A lysine on one of the helices of acyl carrier protein from Thermonema marks this binding site, a positive charge among aspartates and exposed loop backbone. The binder is an antibody Fv, and residues are numbered sequentially along each chain rather than by an antibody scheme.

Target: MDEILQKLRDILSEKLGIQPSLVVPEAHLVKDLGIDSLDYIEIIMELEQVYNISIPETDSEHFRTVEDVMLYVYDKELKKTA

Starting design: VH: EVQLVESGGGLIQPGGSLRLSCVVSGFNIDVHQMSWIRQAPGKGLEWVSVIFSPSRIRYADSVKGRFTISRDSSQNTLYLQMNSLRAEDTAVYYCARLSSDEHAWGQGTLVTVSS VL: DIQMTQSPSPLSASVGDRVTITCQASQDIIDDLNWYQQKPGKAPKLLIHDATNLQAGVPSRFSGSGSGTDFTFTISSLQPEDIATYYCQQDYSFPFTFGGGTKVEIK

Predicted structure:
Amino acid sequence: MDEILQKLRDILSEKLGIQPSLVVPEAHLVKDLGIDSLDYIEIIMELEQVYNISIPETDSEHFRTVEDVMLYVYDKELKKTA
Amino acid sequence: EVQLVESGGGLIQPGGSLRLSCVVSGFNIDVHQMSWIRQAPGKGLEWVSVIFSPSRIRYADSVKGRFTISRDSSQNTLYLQMNSLRAEDTAVYYCARLSSDEHAWGQGTLVTVSS
Amino acid sequence: DIQMTQSPSPLSASVGDRVTITCQASQDIIDDLNWYQQKPGKAPKLLIHDATNLQAGVPSRFSGSGSGTDFTFTISSLQPEDIATYYCQQDYSFPFTFGGGTKVEIK
Repeated sequence: MDEILQKLRDILSEKLGIQPSLVVPEAHLVKDLGIDSLDYIEIIMELEQVYNISIPETDSEHFRTVEDVMLYVYDKELKKTA
Repeated sequence: EVQLVESGGGLIQPGGSLRLSCVVSGFNIDVHQMSWIRQAPGKGLEWVSVIFSPSRIRYADSVKGRFTISRDSSQNTLYLQMNSLRAEDTAVYYCARLSSDEHAWGQGTLVTVSS
Repeated sequence: DIQMTQSPSPLSASVGDRVTITCQASQDIIDDLNWYQQKPGKAPKLLIHDATNLQAGVPSRFSGSGSGTDFTFTISSLQPEDIATYYCQQDYSFPFTFGGGTKVEIK
């Protein structure tokens, strides 16, 4: 979980210029981080690349907080090893 | 305690410029979104601008290109530079934090744009 | 931009009445809907966030419900101090937008 959070901070900082200090689990993607629809697409694409996973829109449309993304990625990683 | 105190409002002619300030205490403006919201006399509320960081700023279409939001971290102060002012910019301007976990509002500063 | 349509406006009611204000979003905003109270000469005060969550210190006669596009704000028993203008506001996407307001008056 902490590794996923740090990777998410790296992605958001490098790709979108979001200050890492804003990226905490409870942060809302839109209200607290200012993520728009184009940003969202880029984040999803980067997560798919970094973790070698598929994130269909039907799953990603439910992401509202940093923690939502973290939990989703964590679950996908666990299923790889099962 | 959280306080947001706006200043810099006043009477200005159309085409003029004004700079609003919002001095914040009780939290660090660098780690939260900060917004300007305005309200024309007798009218509803209108969102004007938000800053998340120097590179992540948004403006309402009605003010884009004329207004600039910024902050001074050392003074914990939010700014709104208003250029090319129009009569329709007449409003009370509120400084606010509208983050998901907490809202905070100032008491507002009146800007009147009139000949 | 997400348009917020608020009704009724204005609204007259008697002390003790149940007051209902509705707010409709032009698209699905899930539950990202806030309700504010504004008294003359004052800044707006957040009463309800995320459609249904009452802010600390706000009287229990205030409540919110709804999700998606249709939202309702209710004052179960109107008090004289509740005379104010009430605004809904979406914080689903920028620009954040407000309803036109509902001025609640005592008959």

All structures and outcomes here are computed predictions rather than measurements, and real binding may differ.

In the starting design, that lysine, target Lys31, forms salt bridges with light Asp32, Asp50 and Asp91. Nearby, heavy Phe52 lies across target Asp32, Leu33 and Gly34, while heavy Arg56 and Arg58 reach the acidic patch of target Asp36 and Asp39. Each variant is made from, and compared with, the best design so far, called the parent sequence.

## Variant 1: heavy 52

Heavy p.Phe52Tyr is inferior by the score and is not kept. In CDR-H2, the tyrosine retains the phenylalanine's packing on target Asp32, Leu33 and Gly34, extends it to Lys31, and hydrogen bonds to the backbone of Val30 and Lys31. Heavy Gln33, however, loses its own bond to the target Lys31 backbone. The new bonds may not repay that loss and the cost of burying a polar group.

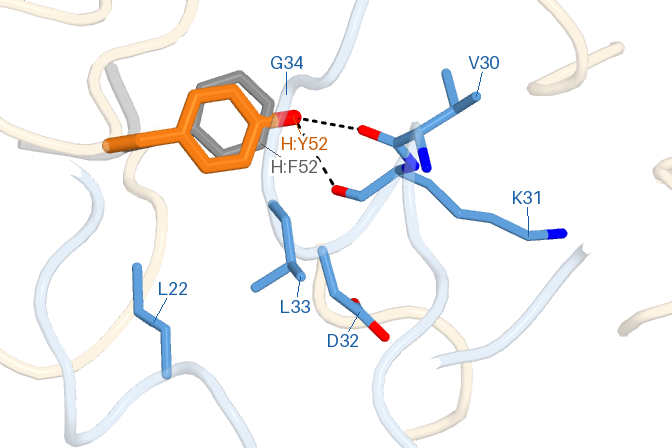
Heavy p.Phe52Tyr, with the old side chain in gray, the new one in orange, and target residues including Val30, Lys31 and Leu33 in blue. Only one of the repeated predictions is pictured each time, with dashes for its possible hydrogen bonds; the text counts only contacts that most of the models share.

## Variant 2: light 32 and 91

Light p.Asp32Ala + p.Asp91Tyr is expected to be a weaker binder, so the parent sequence stands. Light Asp32 in CDR-L1 pairs with target Lys31 and Arg64, whereas alanine makes no lasting contact. In CDR-L3, light Tyr91 rests against target His28 and Lys31 but cannot replace the aspartate's salt bridge. Removing negative charge around the lysine is the likely cost, though this variant does not separate the two mutations.

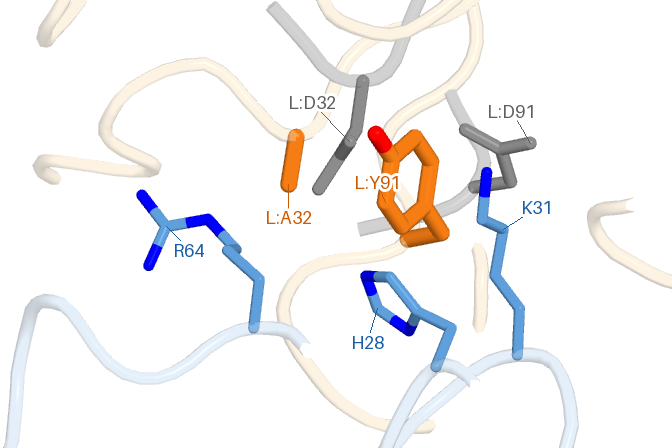
Light p.Asp32Ala + p.Asp91Tyr with target His28, Lys31 and Arg64.

## Variant 3: light 94

Light p.Phe94Tyr is superior by the score and becomes the parent sequence. This CDR-L3 ring still packs against target Val30, and the tyrosine adds a hydrogen bond to the target Lys31 backbone as heavy Gln33 gives one up. Heavy Arg56 also gains contact with target Gly17. A similar exchange of bonds occurs in variant 1, which suggests that the value of a hydroxyl depends on the position that presents it.

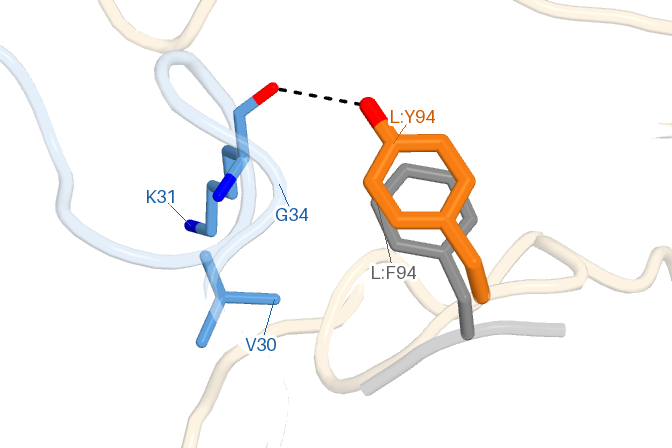
Light p.Phe94Tyr with target Val30, Lys31 and Gly34.

## Variant 4: heavy 30

With heavy p.Asp30Leu the score is about level, and the mutation is not adopted. The CDR-H1 aspartate only grazes target Gln19, Ser21 and Leu22. The leucine bonds to target Ser21 through its backbone, which needs no particular side chain, while heavy Ser53 loses its packing on target Gln19. These small changes may cancel.

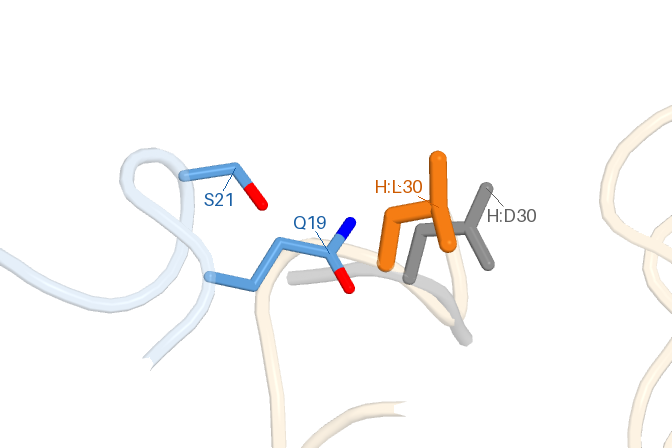
Heavy p.Asp30Leu with target Gln19 and Ser21.

## Variant 5: heavy 31 and light 31

Heavy p.Val31Ser + light p.Asp31Tyr is expected to be a stronger binder, and both mutations join light Tyr94 in the parent sequence. Heavy position 31 only brushes target Ser21 and Leu22 with either side chain. Light position 31, in CDR-L1, trades a salt bridge with target Arg64 for packing against it. Elsewhere, the heavy Asp30 backbone gains a hydrogen bond to target Ser21, and light Tyr94 loses its packing on target Val30.

Aromatic rings often suit the flat, charged end of arginine, and light Asp32 still supplies a countercharge. That could explain the gain, but neither mutation is tested alone.

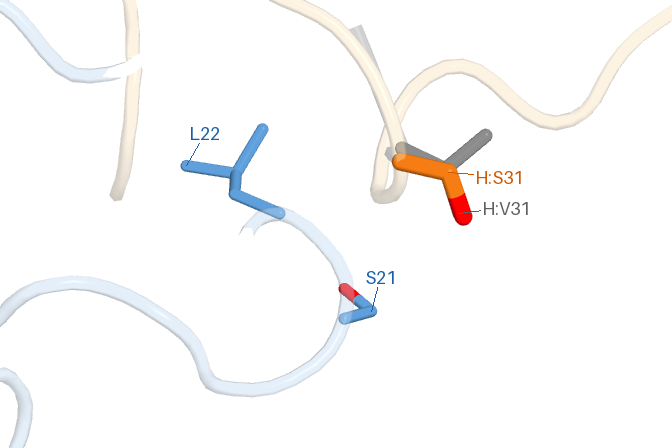
Heavy p.Val31Ser with target Ser21 and Leu22.

## Variant 6: heavy 30

Heavy p.Asp30Asn is comparable by the score, leaving the parent sequence as it is. The backbone hydrogen bond to target Ser21 persists, although heavy Ser100 no longer rests on target His28. Together with the leucine result, this suggests that charge matters little at this position.

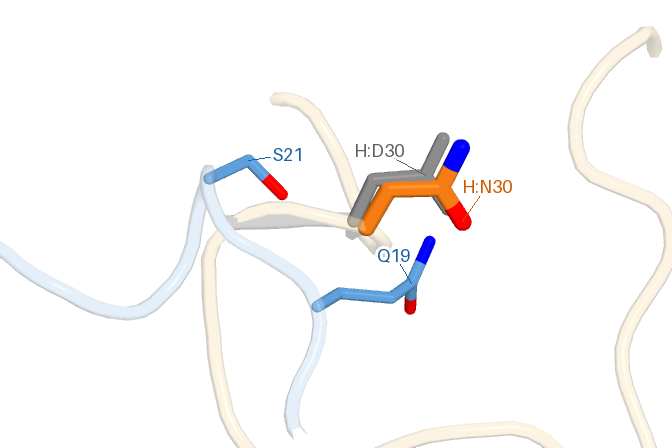
Heavy p.Asp30Asn with target Gln19 and Ser21.

## Variant 7: heavy 53 and 100

Heavy p.Ser53Thr + p.Ser100Gly is far inferior by the score and is discarded. In the current parent sequence, heavy Ser53 hydrogen bonds to the backbone of target Gly17 and Gln19, whereas threonine merely packs against Gln19. Heavy Ser100 in CDR-H3 lies against target His28 and Lys31 and bonds to target Asp32 through both backbone and side chain. Glycine leaves only a faint touch on that aspartate. Both positions lose hydrogen bonds, so either or both could account for the drop.

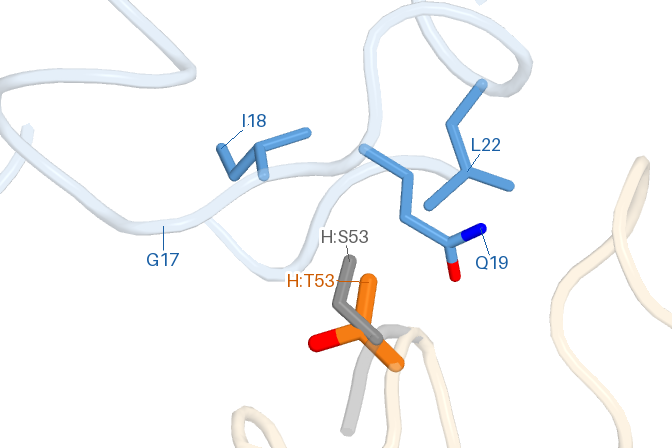
Heavy p.Ser53Thr with target Gly17, Ile18, Gln19 and Leu22.

## Variant 8: heavy 31 and 56

A much weaker binder is expected from heavy p.Ser31Leu + p.Arg56Phe, and neither mutation is retained. Heavy Ser31 is peripheral, but heavy Arg56 in CDR-H2 bonds to the backbone of target Leu16 and Gly34, lies along Gly17 and Ile18, and pairs with Asp39. The variant cannot be placed reliably on the target, so its contacts are unknown. Phenylalanine offers neither charge nor side-chain hydrogen bonds, making the arginine's loss the likelier cause, although the leucine may contribute.

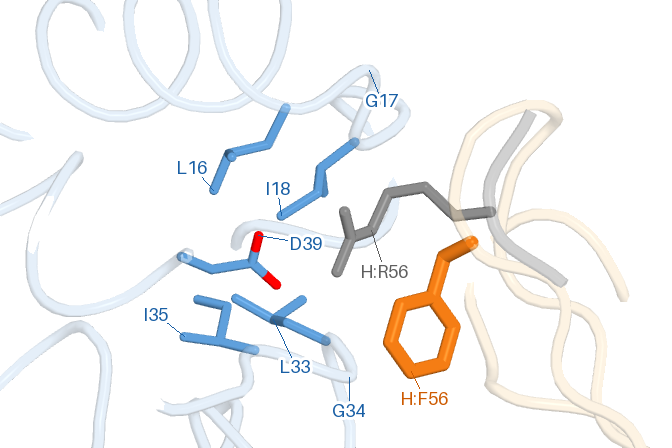
Heavy p.Arg56Phe, laid onto the pose of the parent sequence, with target residues including Leu16, Gly34 and Asp39.

## Variant 9: light 91

Light p.Asp91Phe is inferior by the score and is dropped. The ring packs against target His28 and Lys31, but the salt bridge to the lysine disappears, and heavy Ser100 loses its packing on the same residues. New hydrogen bonds to target Lys31 from heavy Gln33, Leu98 and Ser100 apparently do not compensate. In line with variant 2, this position seems to need charge more than aromatic bulk.

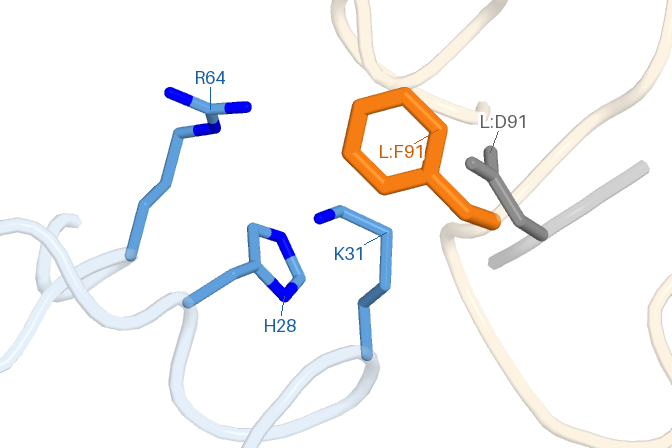
Light p.Asp91Phe with target His28, Lys31 and Arg64.

## Variant 10: light 32 and 92

Light p.Asp32Glu + p.Tyr92Trp is expected to bind more weakly and is not carried forward. The longer glutamate keeps the salt bridge to target Lys31 but loses the packing there and the bridge to target Arg64. Light position 92 goes from skimming target Val30 to leaning on Arg64. Aspartate may have the reach needed to serve both basic residues, though the tryptophan's effect cannot be separated out.

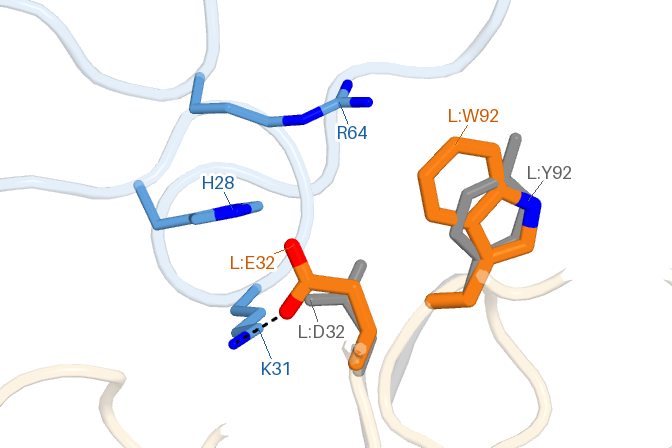
Light p.Asp32Glu + p.Tyr92Trp with target His28, Lys31 and Arg64.

## Variant 11: heavy 52

By the score, heavy p.Phe52Gln is far inferior, so phenylalanine stays. Glutamine gives up the packing across target Asp32, Leu33 and Gly34, instead touching Ile18 and Leu22 and bonding to the Leu33 backbone. Light Tyr94 and Phe96 also lose their contacts with target Lys31. A flat, nonpolar ring here probably helps seat the neighboring light chain as well as covering the target backbone.

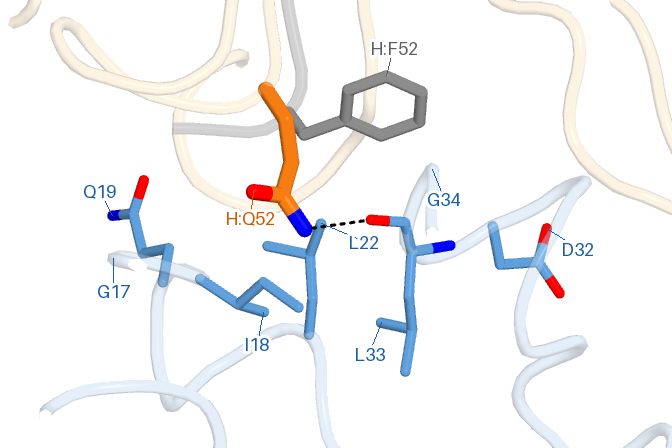
Heavy p.Phe52Gln with target residues including Ile18, Leu22, Asp32, Leu33 and Gly34.

## Variant 12: heavy 99

Heavy p.Ser99Asp is expected to be a weaker binder and is set aside. The CDR-H3 serine hardly meets target Asp32, but its replacement puts a negative charge close to that carboxylate. Heavy Ser53 also loses its bond to target Gln19, and heavy Ser100 its packing on target His28. Repulsion is the simplest explanation, and it can act even where direct contact is slight.

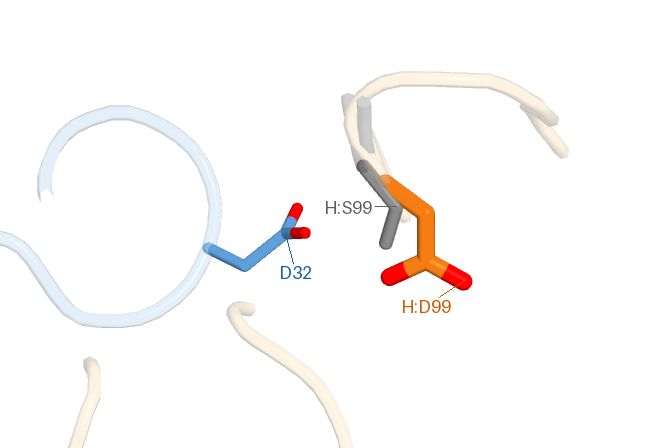
Heavy p.Ser99Asp with target Asp32.

## Variant 13: heavy 53 and light 94

Heavy p.Ser53Gly + light p.Tyr94Phe scores about the same as the parent sequence, which is retained. Glycine loses the bonds to the backbone of target Gly17 and Gln19. The restored light Phe94 packs against target Val30 and Gly34 instead of bonding to Lys31. Meanwhile, heavy Gln33 recovers its bond to target Lys31, and heavy Phe52 gains a backbone-to-backbone bond with target Gln19 and contact with Leu22. These gains may offset the losses, so neither mutation is shown to be neutral alone.

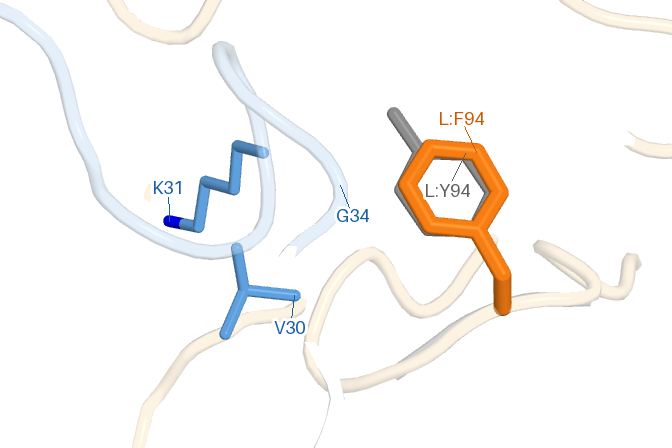
Light p.Tyr94Phe with target Val30, Lys31 and Gly34.

## Variant 14: heavy 52 and light 93

Heavy p.Phe52Thr + light p.Ser93Gly is greatly inferior by the score and is not kept. Of the ring's contacts, threonine holds only target Leu33, while the glycine loses a marginal contact with target Val30. Heavy Gln33 gains contacts, but light Tyr94 and Phe96 again disengage from target Lys31. The resemblance to variant 11 points to the missing ring, although glycine could also loosen CDR-L3.

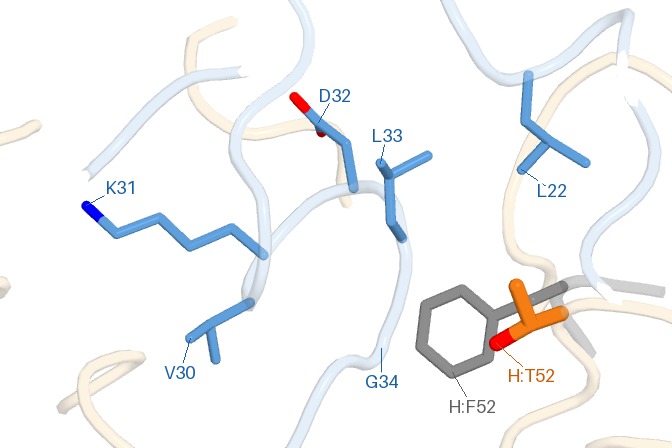
Heavy p.Phe52Thr with target residues including Lys31, Asp32, Leu33 and Gly34.

## Variant 15: heavy 56 and light 32

Heavy p.Arg56Phe + light p.Asp32Asn is expected to be a much weaker binder, and the parent sequence is unchanged. The mutations remove both the positive charge facing target Asp39 and a negative charge shared by target Lys31 and Arg64. No dependable bound arrangement emerges, so there are no new contacts to interpret. Both positions also change in other unfavorable variants, and either mutation may be responsible.

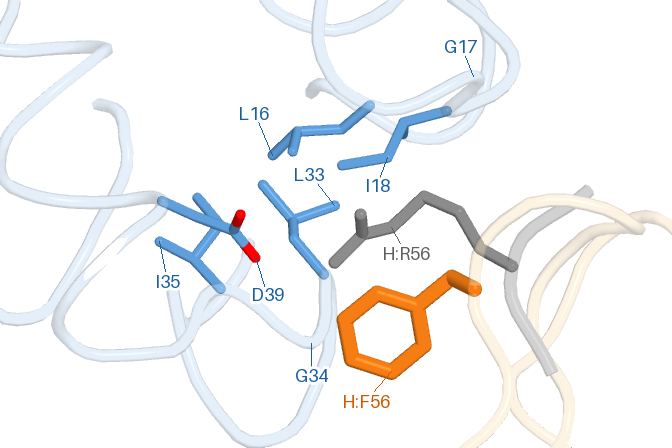
Heavy p.Arg56Phe with target residues including Leu16, Gly17, Ile18, Gly34 and Asp39.

## The resulting design

The best design overall is variant 5, which carries heavy p.Val31Ser + light p.Asp31Tyr + light p.Phe94Tyr. It is far superior to the starting design by the score, and its interface is predicted with confidence.

Final design: VH: EVQLVESGGGLIQPGGSLRLSCVVSGFNIDSHQMSWIRQAPGKGLEWVSVIFSPSRIRYADSVKGRFTISRDSSQNTLYLQMNSLRAEDTAVYYCARLSSDEHAWGQGTLVTVSS VL: DIQMTQSPSPLSASVGDRVTITCQASQDIIYDLNWYQQKPGKAPKLLIHDATNLQAGVPSRFSGSGSGTDFTFTISSLQPEDIATYYCQQDYSYPFTFGGGTKVEIK

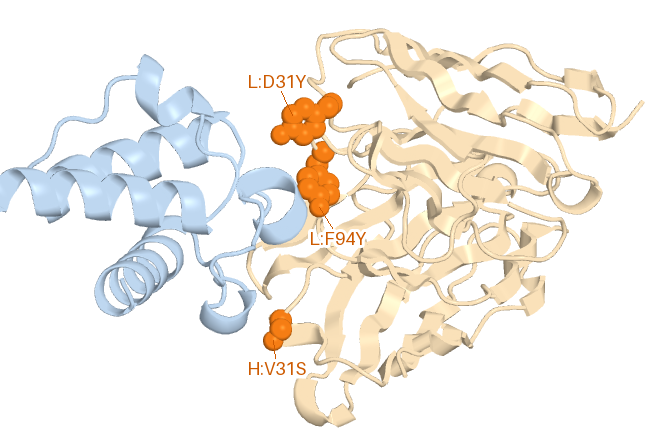
The whole final complex, with the target in pale blue, the binder in pale orange, and side chains that differ from the start as orange spheres.

## What the predictions favor

Around target Lys31, the predictions favor an acidic pocket of light Asp32, Asp50 and Asp91, with light Phe96 alongside. Tyrosine at light 94 can reach the lysine's backbone, though phenylalanine does about as well when paired with heavy Gly53. Light Tyr31 against target Arg64 is favored in combination with heavy Ser31.

On the heavy chain, they favor a nonpolar aromatic ring at 52, arginine at 56 for the target backbone and Asp39, and small hydrogen-bonding side chains at 53 and 100, although the evidence for the last three comes from paired mutations. Heavy Ser55, Arg58 and framework Arg71 add polar contacts with target Gly17, Asp36 and Gln19, respectively, but are untested. Heavy position 30 tolerates varied side chains.

The changes to avoid are a polar side chain or added hydroxyl at heavy 52, an aromatic ring in place of the charge at light 91 or probably heavy 56, and an acid at heavy 99 beside target Asp32.